# Fitting an antibody to the BRCT domain of a DNA ligase

The target is the BRCT domain of DNA ligase from Idiomarina loihiensis: VQSDRLSGNTYVITGTLSTMTRDEAKSALEALGAKVASSVSKKTTALVAGENAGSKLTKAQSLGLDILDENALAELLSD

The starting binder is an antibody Fv: VH: QVQLVESGPGRVKPSQTLSLTCTVSGDSISFIGLNWNWIRQPAGKELEWIGRIDSIETAYYNPSLKSRVTISVDRSKNEFSLTLNSVTAADTAVYFCGRNKRYPPGEYWGQGTLVTVSS VL: AIQMTQSPSTLSASVGDRVTITCRASQDVEGLLAWYQQKPGKAPKLLIYDVDTLRSGVPTRFSGSGSGTEFTLTISSLQPDDFASYYCQQLMIPSTFGRGTKVEIK

Structure prediction before any mutation:
Amino acid sequence: VQSDRLSGNTYVITGTLSTMTRDEAKSALEALGAKVASSVSKKTTALVAGENAGSKLTKAQSLGLDILDENALAELLSD
Amino acid sequence: QVQLVESGPGRVKPSQTLSLTCTVSGDSISFIGLNWNWIRQPAGKELEWIGRIDSIETAYYNPSLKSRVTISVDRSKNEFSLTLNSVTAADTAVYFCGRNKRYPPGEYWGQGTLVTVSS
Amino acid sequence: AIQMTQSPSTLSASVGDRVTITCRASQDVEGLLAWYQQKPGKAPKLLIYDVDTLRSGVPTRFSGSGSGTEFTLTISSLQPDDFASYYCQQLMIPSTFGRGTKVEIK
């Protein structure tokens, strides 16, 4: 079942998540109407950063994007 | 009908702390993708970005002010605040709070509040 | 931080004139460039974001162009309401503004 709660939002997932796989996180976001992209851009709503997030985290910080940790992702998905 | 209203003292003595609050209505400080900014403008001078805080309370600051500035949120009151320590006359300016939305871009500013630093 | 050099600082013009204001960034801003109009005693008003995208409700006589480090705001035919100050802002972190351009009646 698809929702439009996150419609118009774009997320990037980077690093290793402890409670779900990146594919599971992607599917959960897409079920709520979000787009999940492979690279960070000015159109990105937020970066979901797990452990060892790397260069995508640095790029996201320089662009001033919201950086969601795994707890913030869980709160976003549960709404 | 997002509205932002700055509040705080209009005058602060040198070496003391400037504290301002921005009260937000029509939107939530907790929404992902919104950024809450402080910007200032001395009379007749350029706009200066002070810093921002996001919905998960991560703050970024202008490096020239970073040692003296703190931005924080009060989720229960739907407010965010600016604290600037050790003020001097150079800190006299109109202070604006603002909400920036990354995509699609959207921006709201408060009306501004003048803060004068004088003995 | 990325420095923004805005020119001219003051511009005298008549109604109907084409007005061009430029901003140069000290390094690439990745298209995070906005233009604002500000009238005395008021907060700045966003005109253009992402270099060339006009905000809803802004008259089409306003346009933006540029890429990389060089950016231009153009008013194709100046109107009485357009006498104001204009600022560019780059939105990388940390964000910076140009020094502004005051557009005055000739």

Numbering runs sequentially along each chain. H: and L: mark the binder's heavy and light chains, and unprefixed residues belong to the target.

The site spans a helix carrying K59, Q61, S62 and L63, the loop from G64 to L68, and another loop carrying K42, K43 and T45. Y11, A46 and L76 lie alongside. All structures and binding effects here come from prediction, with no laboratory measurement.

## 1. H:32, H:56 and H:102

Do I to L at position H:32, I to T at H:56 and R to L at H:102 hurt binding? H:I32 grazes several residues, including D66 and L68. H:I56 rests on I67 and L68, while H:R102 lies against L65 and hydrogen-bonds to the L63 backbone.

No, they are predicted to help, and this design becomes the running best. H:L32 settles against D66 and L68, H:T56 against D66, and H:L102 against K42. Removing a positive charge near the lysines may contribute, but the three effects cannot be separated.

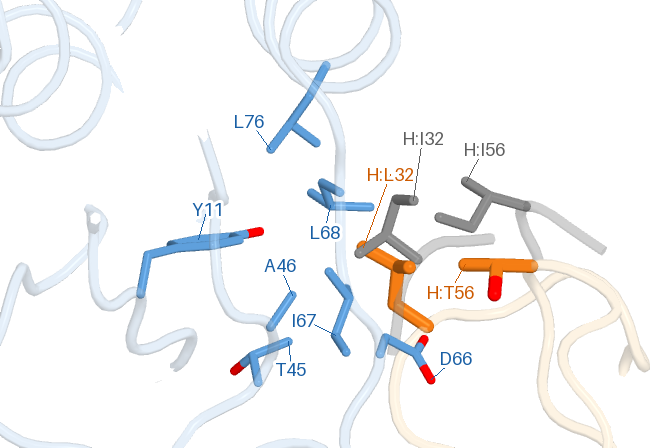
I to L at H:32 and I to T at H:56 near D66, I67 and L68, with old side chains gray, new ones orange and target residues blue. These views use one predicted model apiece and draw its polar contacts as dashes; only those that persist from model to model count as bonds in the text.

## 2. H:32, L:31 and L:50

Would you expect L to Q at position H:32, G to N at L:31 and D to G at L:50 to loosen the hold? H:L32 contacts D66 and L68, L:G31 brushes K42, and L:D50 forms a salt bridge with K42.

Yes, the predicted hold loosens sharply, with no reliable placement on the target. Giving up both a nonpolar contact and a charge pair is a plausible cause.

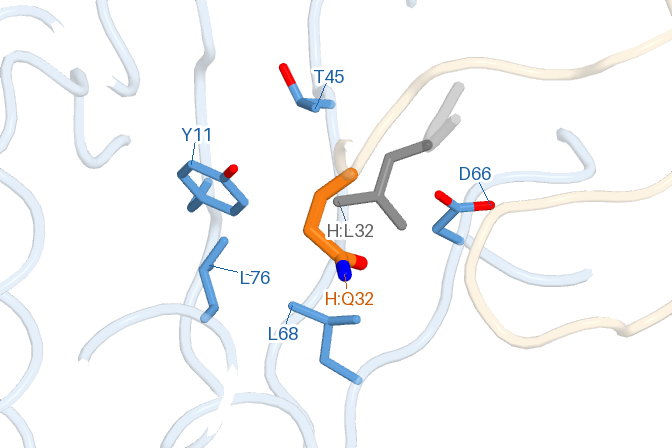
L to Q at H:32, near D66 and L68.

## 3. H:52, L:32 and L:93

Is a design with R to T at position H:52, L to Y at L:32 and I to H at L:93 a downgrade? H:R52 hydrogen-bonds to the L63 and G64 backbone, and L:L32 touches K42 and L63. L:I93 contacts S62 and G64, bonding backbone to backbone with S62.

Yes, a large predicted downgrade, and the binding geometry becomes uncertain. Threonine is probably too short to replace arginine's bonds, though either new ring could also interfere.

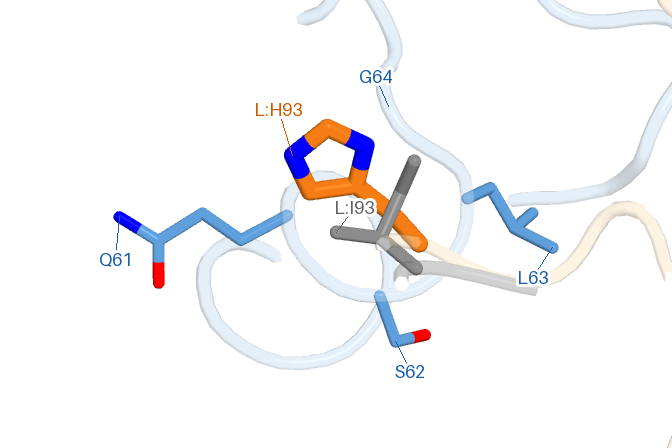
I to H at L:93, near S62, L63 and G64.

## 4. L:50 and L:92

Do D to N at position L:50 and M to N at L:92 raise binding? L:D50 pairs with K42, and L:M92 lies against L63.

They don't; predicted binding falls steeply, and no dependable pose emerges. Asparagine lacks both aspartate's charge and methionine's nonpolar reach, so either loss could matter.

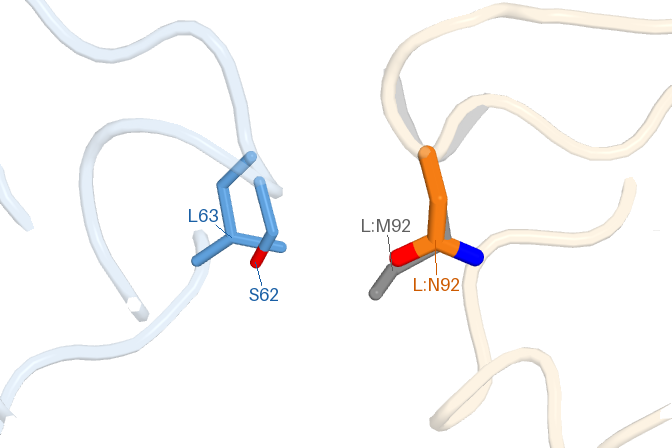
M to N at L:92 near S62 and L63, with the variant laid onto the earlier design's pose.

## 5. H:52, H:103 and L:92

Should we expect improvement from R to Y at position H:52, Y to D at H:103 and M to Q at L:92? The old residues meet the L63 and G64 backbone, K43, and L63, respectively.

No, expect a large decline, with the complex left unresolved. Aspartate beside a lysine sounds attractive, but any benefit may be outweighed by losing the ring, arginine's bonds or methionine's packing.

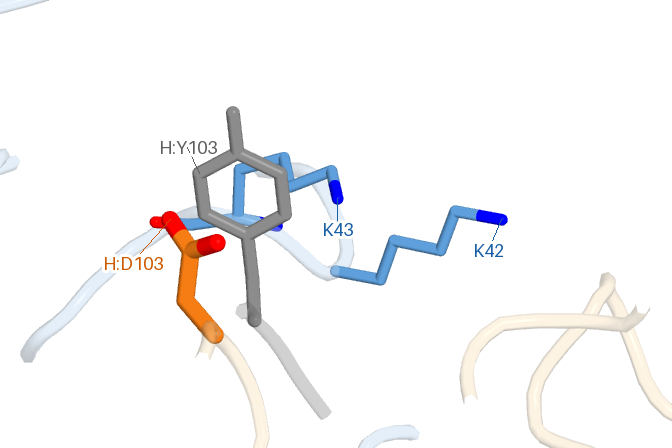
Y to D at H:103, near K42 and K43.

## 6. H:52, H:56 and H:60

Do R to Y at position H:52, T to W at H:56 and Y to V at H:60 hurt binding? H:R52 bonds to the L63 and G64 backbone, H:T56 touches D66, and H:Y60 rests on G64.

Yes, predicted binding suffers badly, and no convincing pose remains. Reshaping so much of CDR-H2 may spoil its fit to the target loop.

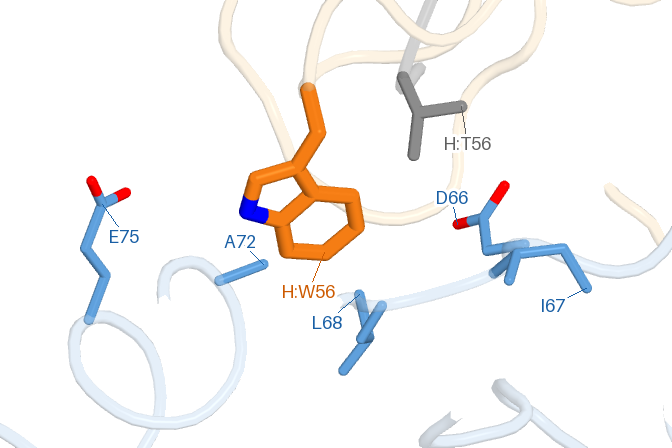
T to W at H:56, near D66, I67 and L68.

## 7. H:54

Would D to E at position H:54 loosen the hold? H:D54 sits against D66, putting two negative charges together.

Yes, the modelled hold loosens. H:S55 and H:T56 gain hydrogen bonds to D66, but H:E54 loses the packing and keeps its charge nearby. A longer acid apparently leaves the repulsion unrelieved.

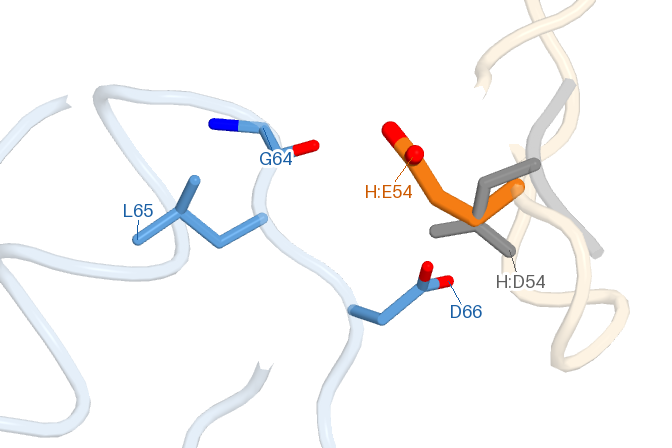
D to E at H:54, near G64, L65 and D66.

## 8. H:33, H:102 and H:103

Are G to R at position H:33, L to F at H:102 and Y to S at H:103 a downgrade? The H:G33 backbone bonds to D66, H:L102 leans on K42, and H:Y103 on K43.

Yes, a severe predicted downgrade, without a trustworthy pose. Arginine may not fit where glycine does, and serine offers K43 little surface, but no single cause is isolated.

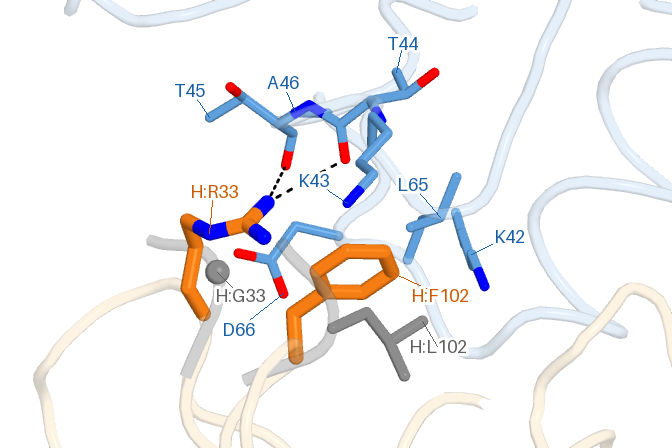
G to R at H:33 and L to F at H:102, with K42, K43 and D66.

## 9. L:50 and L:93

Do D to E at position L:50 and I to L at L:93 raise binding? L:D50 pairs with K42, while L:I93 bonds to the S62 backbone and touches S62 and G64.

They don't; they lower predicted binding and leave the pose in doubt. Both replacements preserve chemical character, which suggests that length or branching matters at one or both positions.

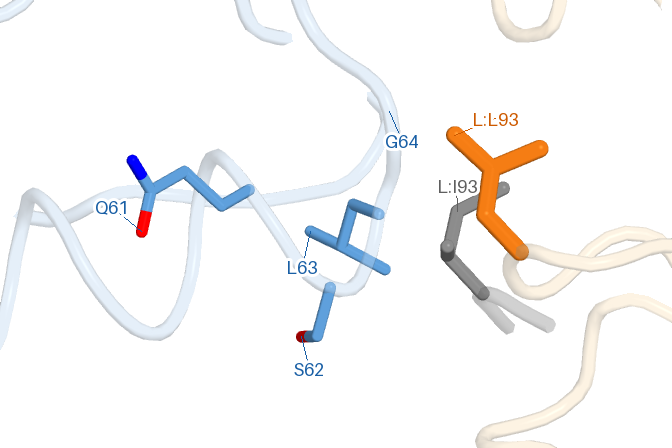
I to L at L:93, near S62 and G64.

## 10. H:32

If we introduce L to F at position H:32, should the binder improve? The leucine nestles against D66 and L68.

No, expect a decline. H:F32 keeps both partners, but H:D54 stops packing against D66. The larger ring may nudge the neighboring loop out of place.

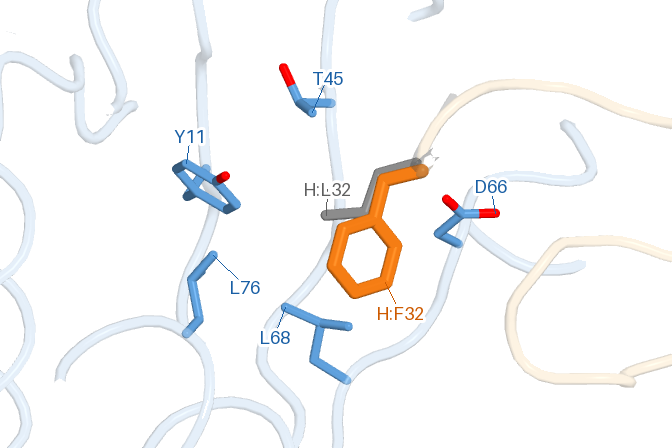
L to F at H:32, near D66 and L68.

## 11. H:35, L:32 and L:92

Do N to R at position H:35, L to Y at L:32 and M to V at L:92 hurt binding? H:N35 only skims G64, L:L32 touches K42 and L63, and L:M92 also meets L63.

Yes, the predicted damage is large, and the binder finds no clear placement. Two bigger side chains and a shorter one may upset the fit around L63.

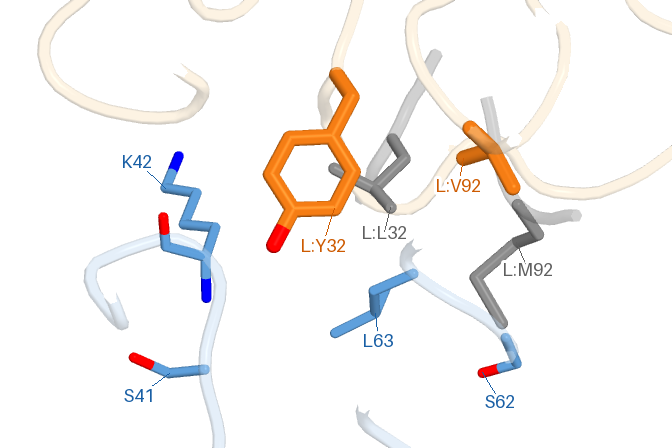
L to Y at L:32 and M to V at L:92, near K42 and L63.

## 12. H:33

Would you expect G to D at position H:33 to loosen the hold? This glycine hydrogen-bonds to D66 through its backbone.

Yes, the computed hold weakens, and the pose becomes unreliable. Aspartate could repel D66, but the arginine-containing design also declines, so lack of room is a possible shared explanation.

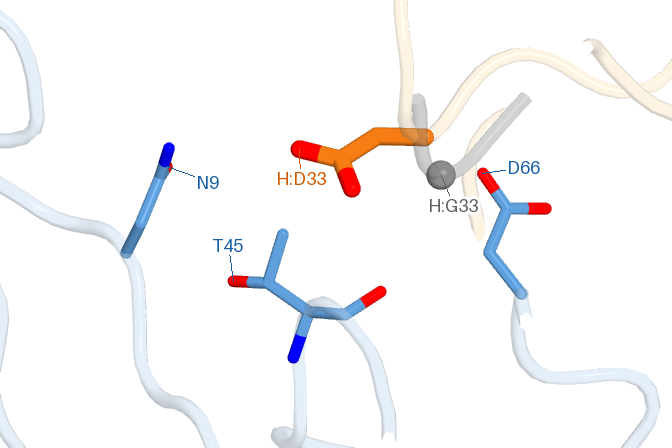
G to D at H:33, near T45 and D66.

## 13. H:54 and L:30

Are D to E at position H:54 and E to D at L:30 a downgrade? H:D54 presses against the like-charged D66, and L:E30 forms a salt bridge with K59.

Yes, a predicted downgrade. L:D30 keeps the bridge, H:E54 touches G64, and H:S55 and H:T56 again gain bonds to D66. The persisting repulsion may be responsible, since H:E54 alone also loses ground.

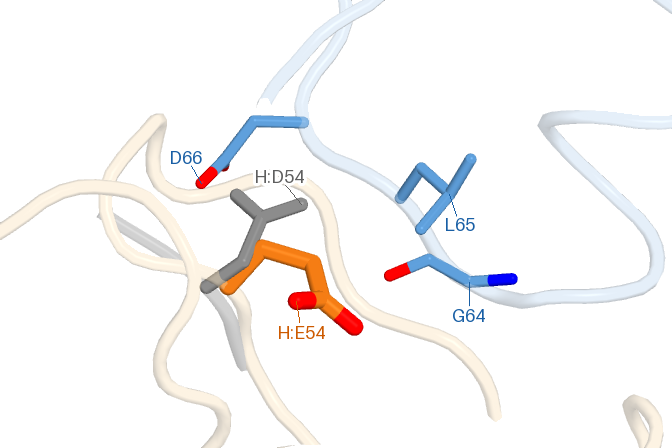
D to E at H:54, beside G64 and D66.

## 14. H:54 and L:31

Do D to R at position H:54 and G to S at L:31 raise binding? H:D54 abuts D66, and L:G31 lightly touches K42.

They don't; predicted binding is about flat, so the running best stays. H:R54 forms a salt bridge with D66 and bonds to the G64 backbone, while L:S31 makes no lasting contact. H:T56 gains a bond to D66, but H:L32, H:G33 and H:S55 lose contacts with it. The gains and losses may cancel.

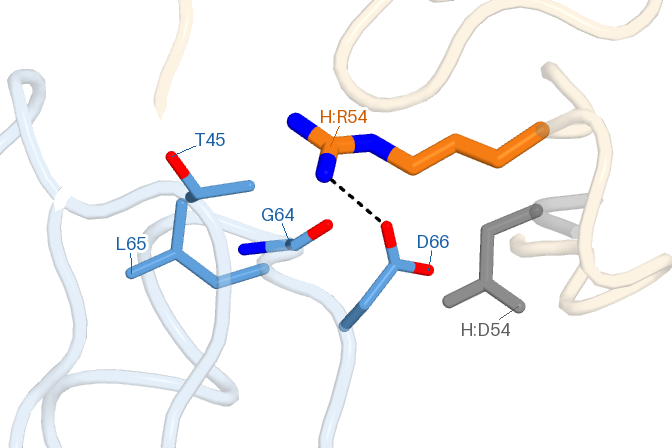
D to R at H:54, near G64 and D66.

## 15. H:54

Should we expect improvement from D to N at position H:54? The aspartate packs against D66 despite their matching charges.

Yes, improvement is expected, and this becomes the running best. H:N54 keeps the packing and bonds to the L65 backbone, while H:S55 and H:T56 gain bonds to D66. Those neighboring bonds also appear with glutamate, so the likelier advantage is shedding the charge and gaining a hydrogen-bond donor without arginine's bulk.

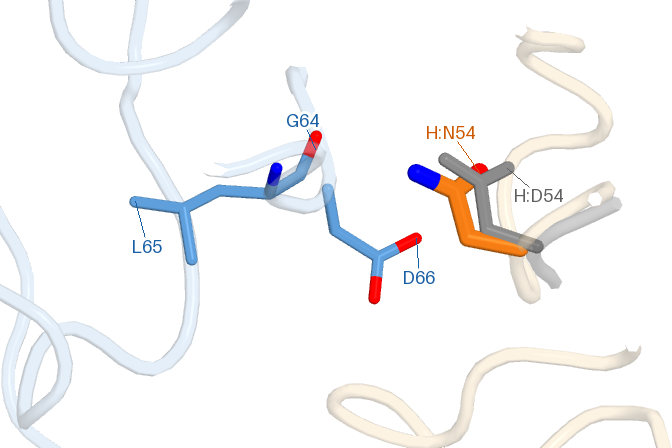
D to N at H:54, near L65 and D66.

## 16. H:32 and H:55

Do L to Y at position H:32 and S to Y at H:55 hurt binding? H:L32 now touches T45 and D66, and H:S55 bonds to D66 through both backbone and side chain.

Yes, predicted binding drops heavily. H:Y32 keeps only T45, and H:Y55 scarcely reaches D66. H:N54 trades its L65 bond for one to D66, while H:G33 loses its bond to D66 and H:R52 its bond to L63. The rings probably crowd this compact network.

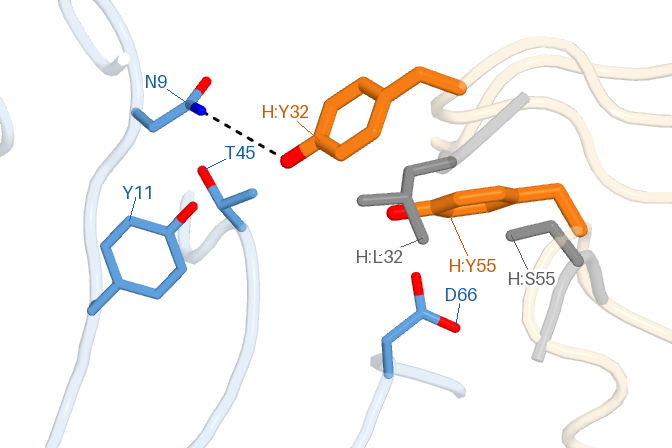
L to Y at H:32 and S to Y at H:55 near T45 and D66, with the old binder laid onto the new pose.

## 17. H:35 and L:93

Would N to Q at position H:35 and I to Q at L:93 loosen the hold? H:N35 grazes G64, while L:I93 touches S62 and G64 and bonds to the S62 backbone.

No, the predicted hold tightens, giving a new running best. H:Q35 bonds to the L63 and G64 backbone as H:R52 lets go of both. L:Q93 keeps the S62 contacts, and H:T56 gains packing and a hydrogen bond to I67's backbone, though H:S55 loses its side-chain bond to D66. Glutamine's extra reach at H:35 may help, but neither replacement is tried alone.

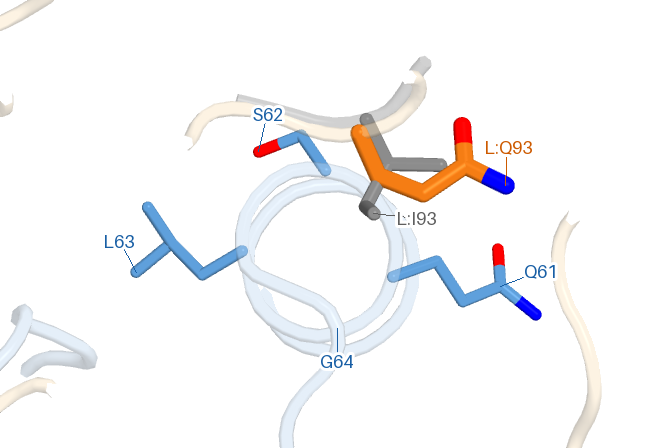
I to Q at L:93, near S62 and G64.

## What this target wants

Design 17 is the overall best, with a confidently modelled interface and far better predicted binding than the start. It carries H:L32, H:T56 and H:L102 from design 1, H:N54 from design 15, and H:Q35 and L:Q93.

Its sequence is: VH: QVQLVESGPGRVKPSQTLSLTCTVSGDSISFLGLQWNWIRQPAGKELEWIGRINSTETAYYNPSLKSRVTISVDRSKNEFSLTLNSVTAADTAVYFCGRNKLYPPGEYWGQGTLVTVSS VL: AIQMTQSPSTLSASVGDRVTITCRASQDVEGLLAWYQQKPGKAPKLLIYDVDTLRSGVPTRFSGSGSGTEFTLTISSLQPDDFASYYCQQLMQPSTFGRGTKVEIK

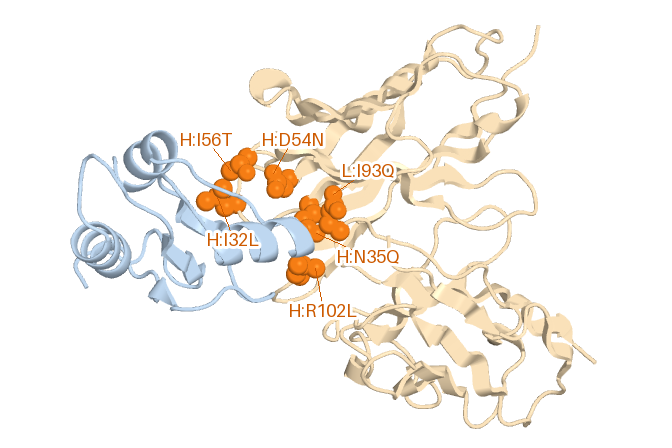
The whole final complex, with the target pale blue, the binder pale orange and side chains that differ from the start as orange spheres.

The predictions favor neutral hydrogen-bonding partners for the stretch from S62 to I67. H:Q35 and H:N54 address its exposed backbone, L:Q93 pairs backbones with S62, and compact H:G33, H:S55 and H:T56 surround D66.

Around that core, they favor nonpolar packing from H:L32 on L68, L:M92 on L63, and H:L102 and L:L32 on K42, with tyrosines at H:60 and H:103 against G64 and K43. Acids sit opposite lysines, L:E30 with K59 and L:D50 with K42. Most of these preferences rest on grouped replacements, so they remain tentative.

The clearest things the predictions disfavor are an acid at H:54 or H:33, both close to D66, and an aromatic ring at H:32.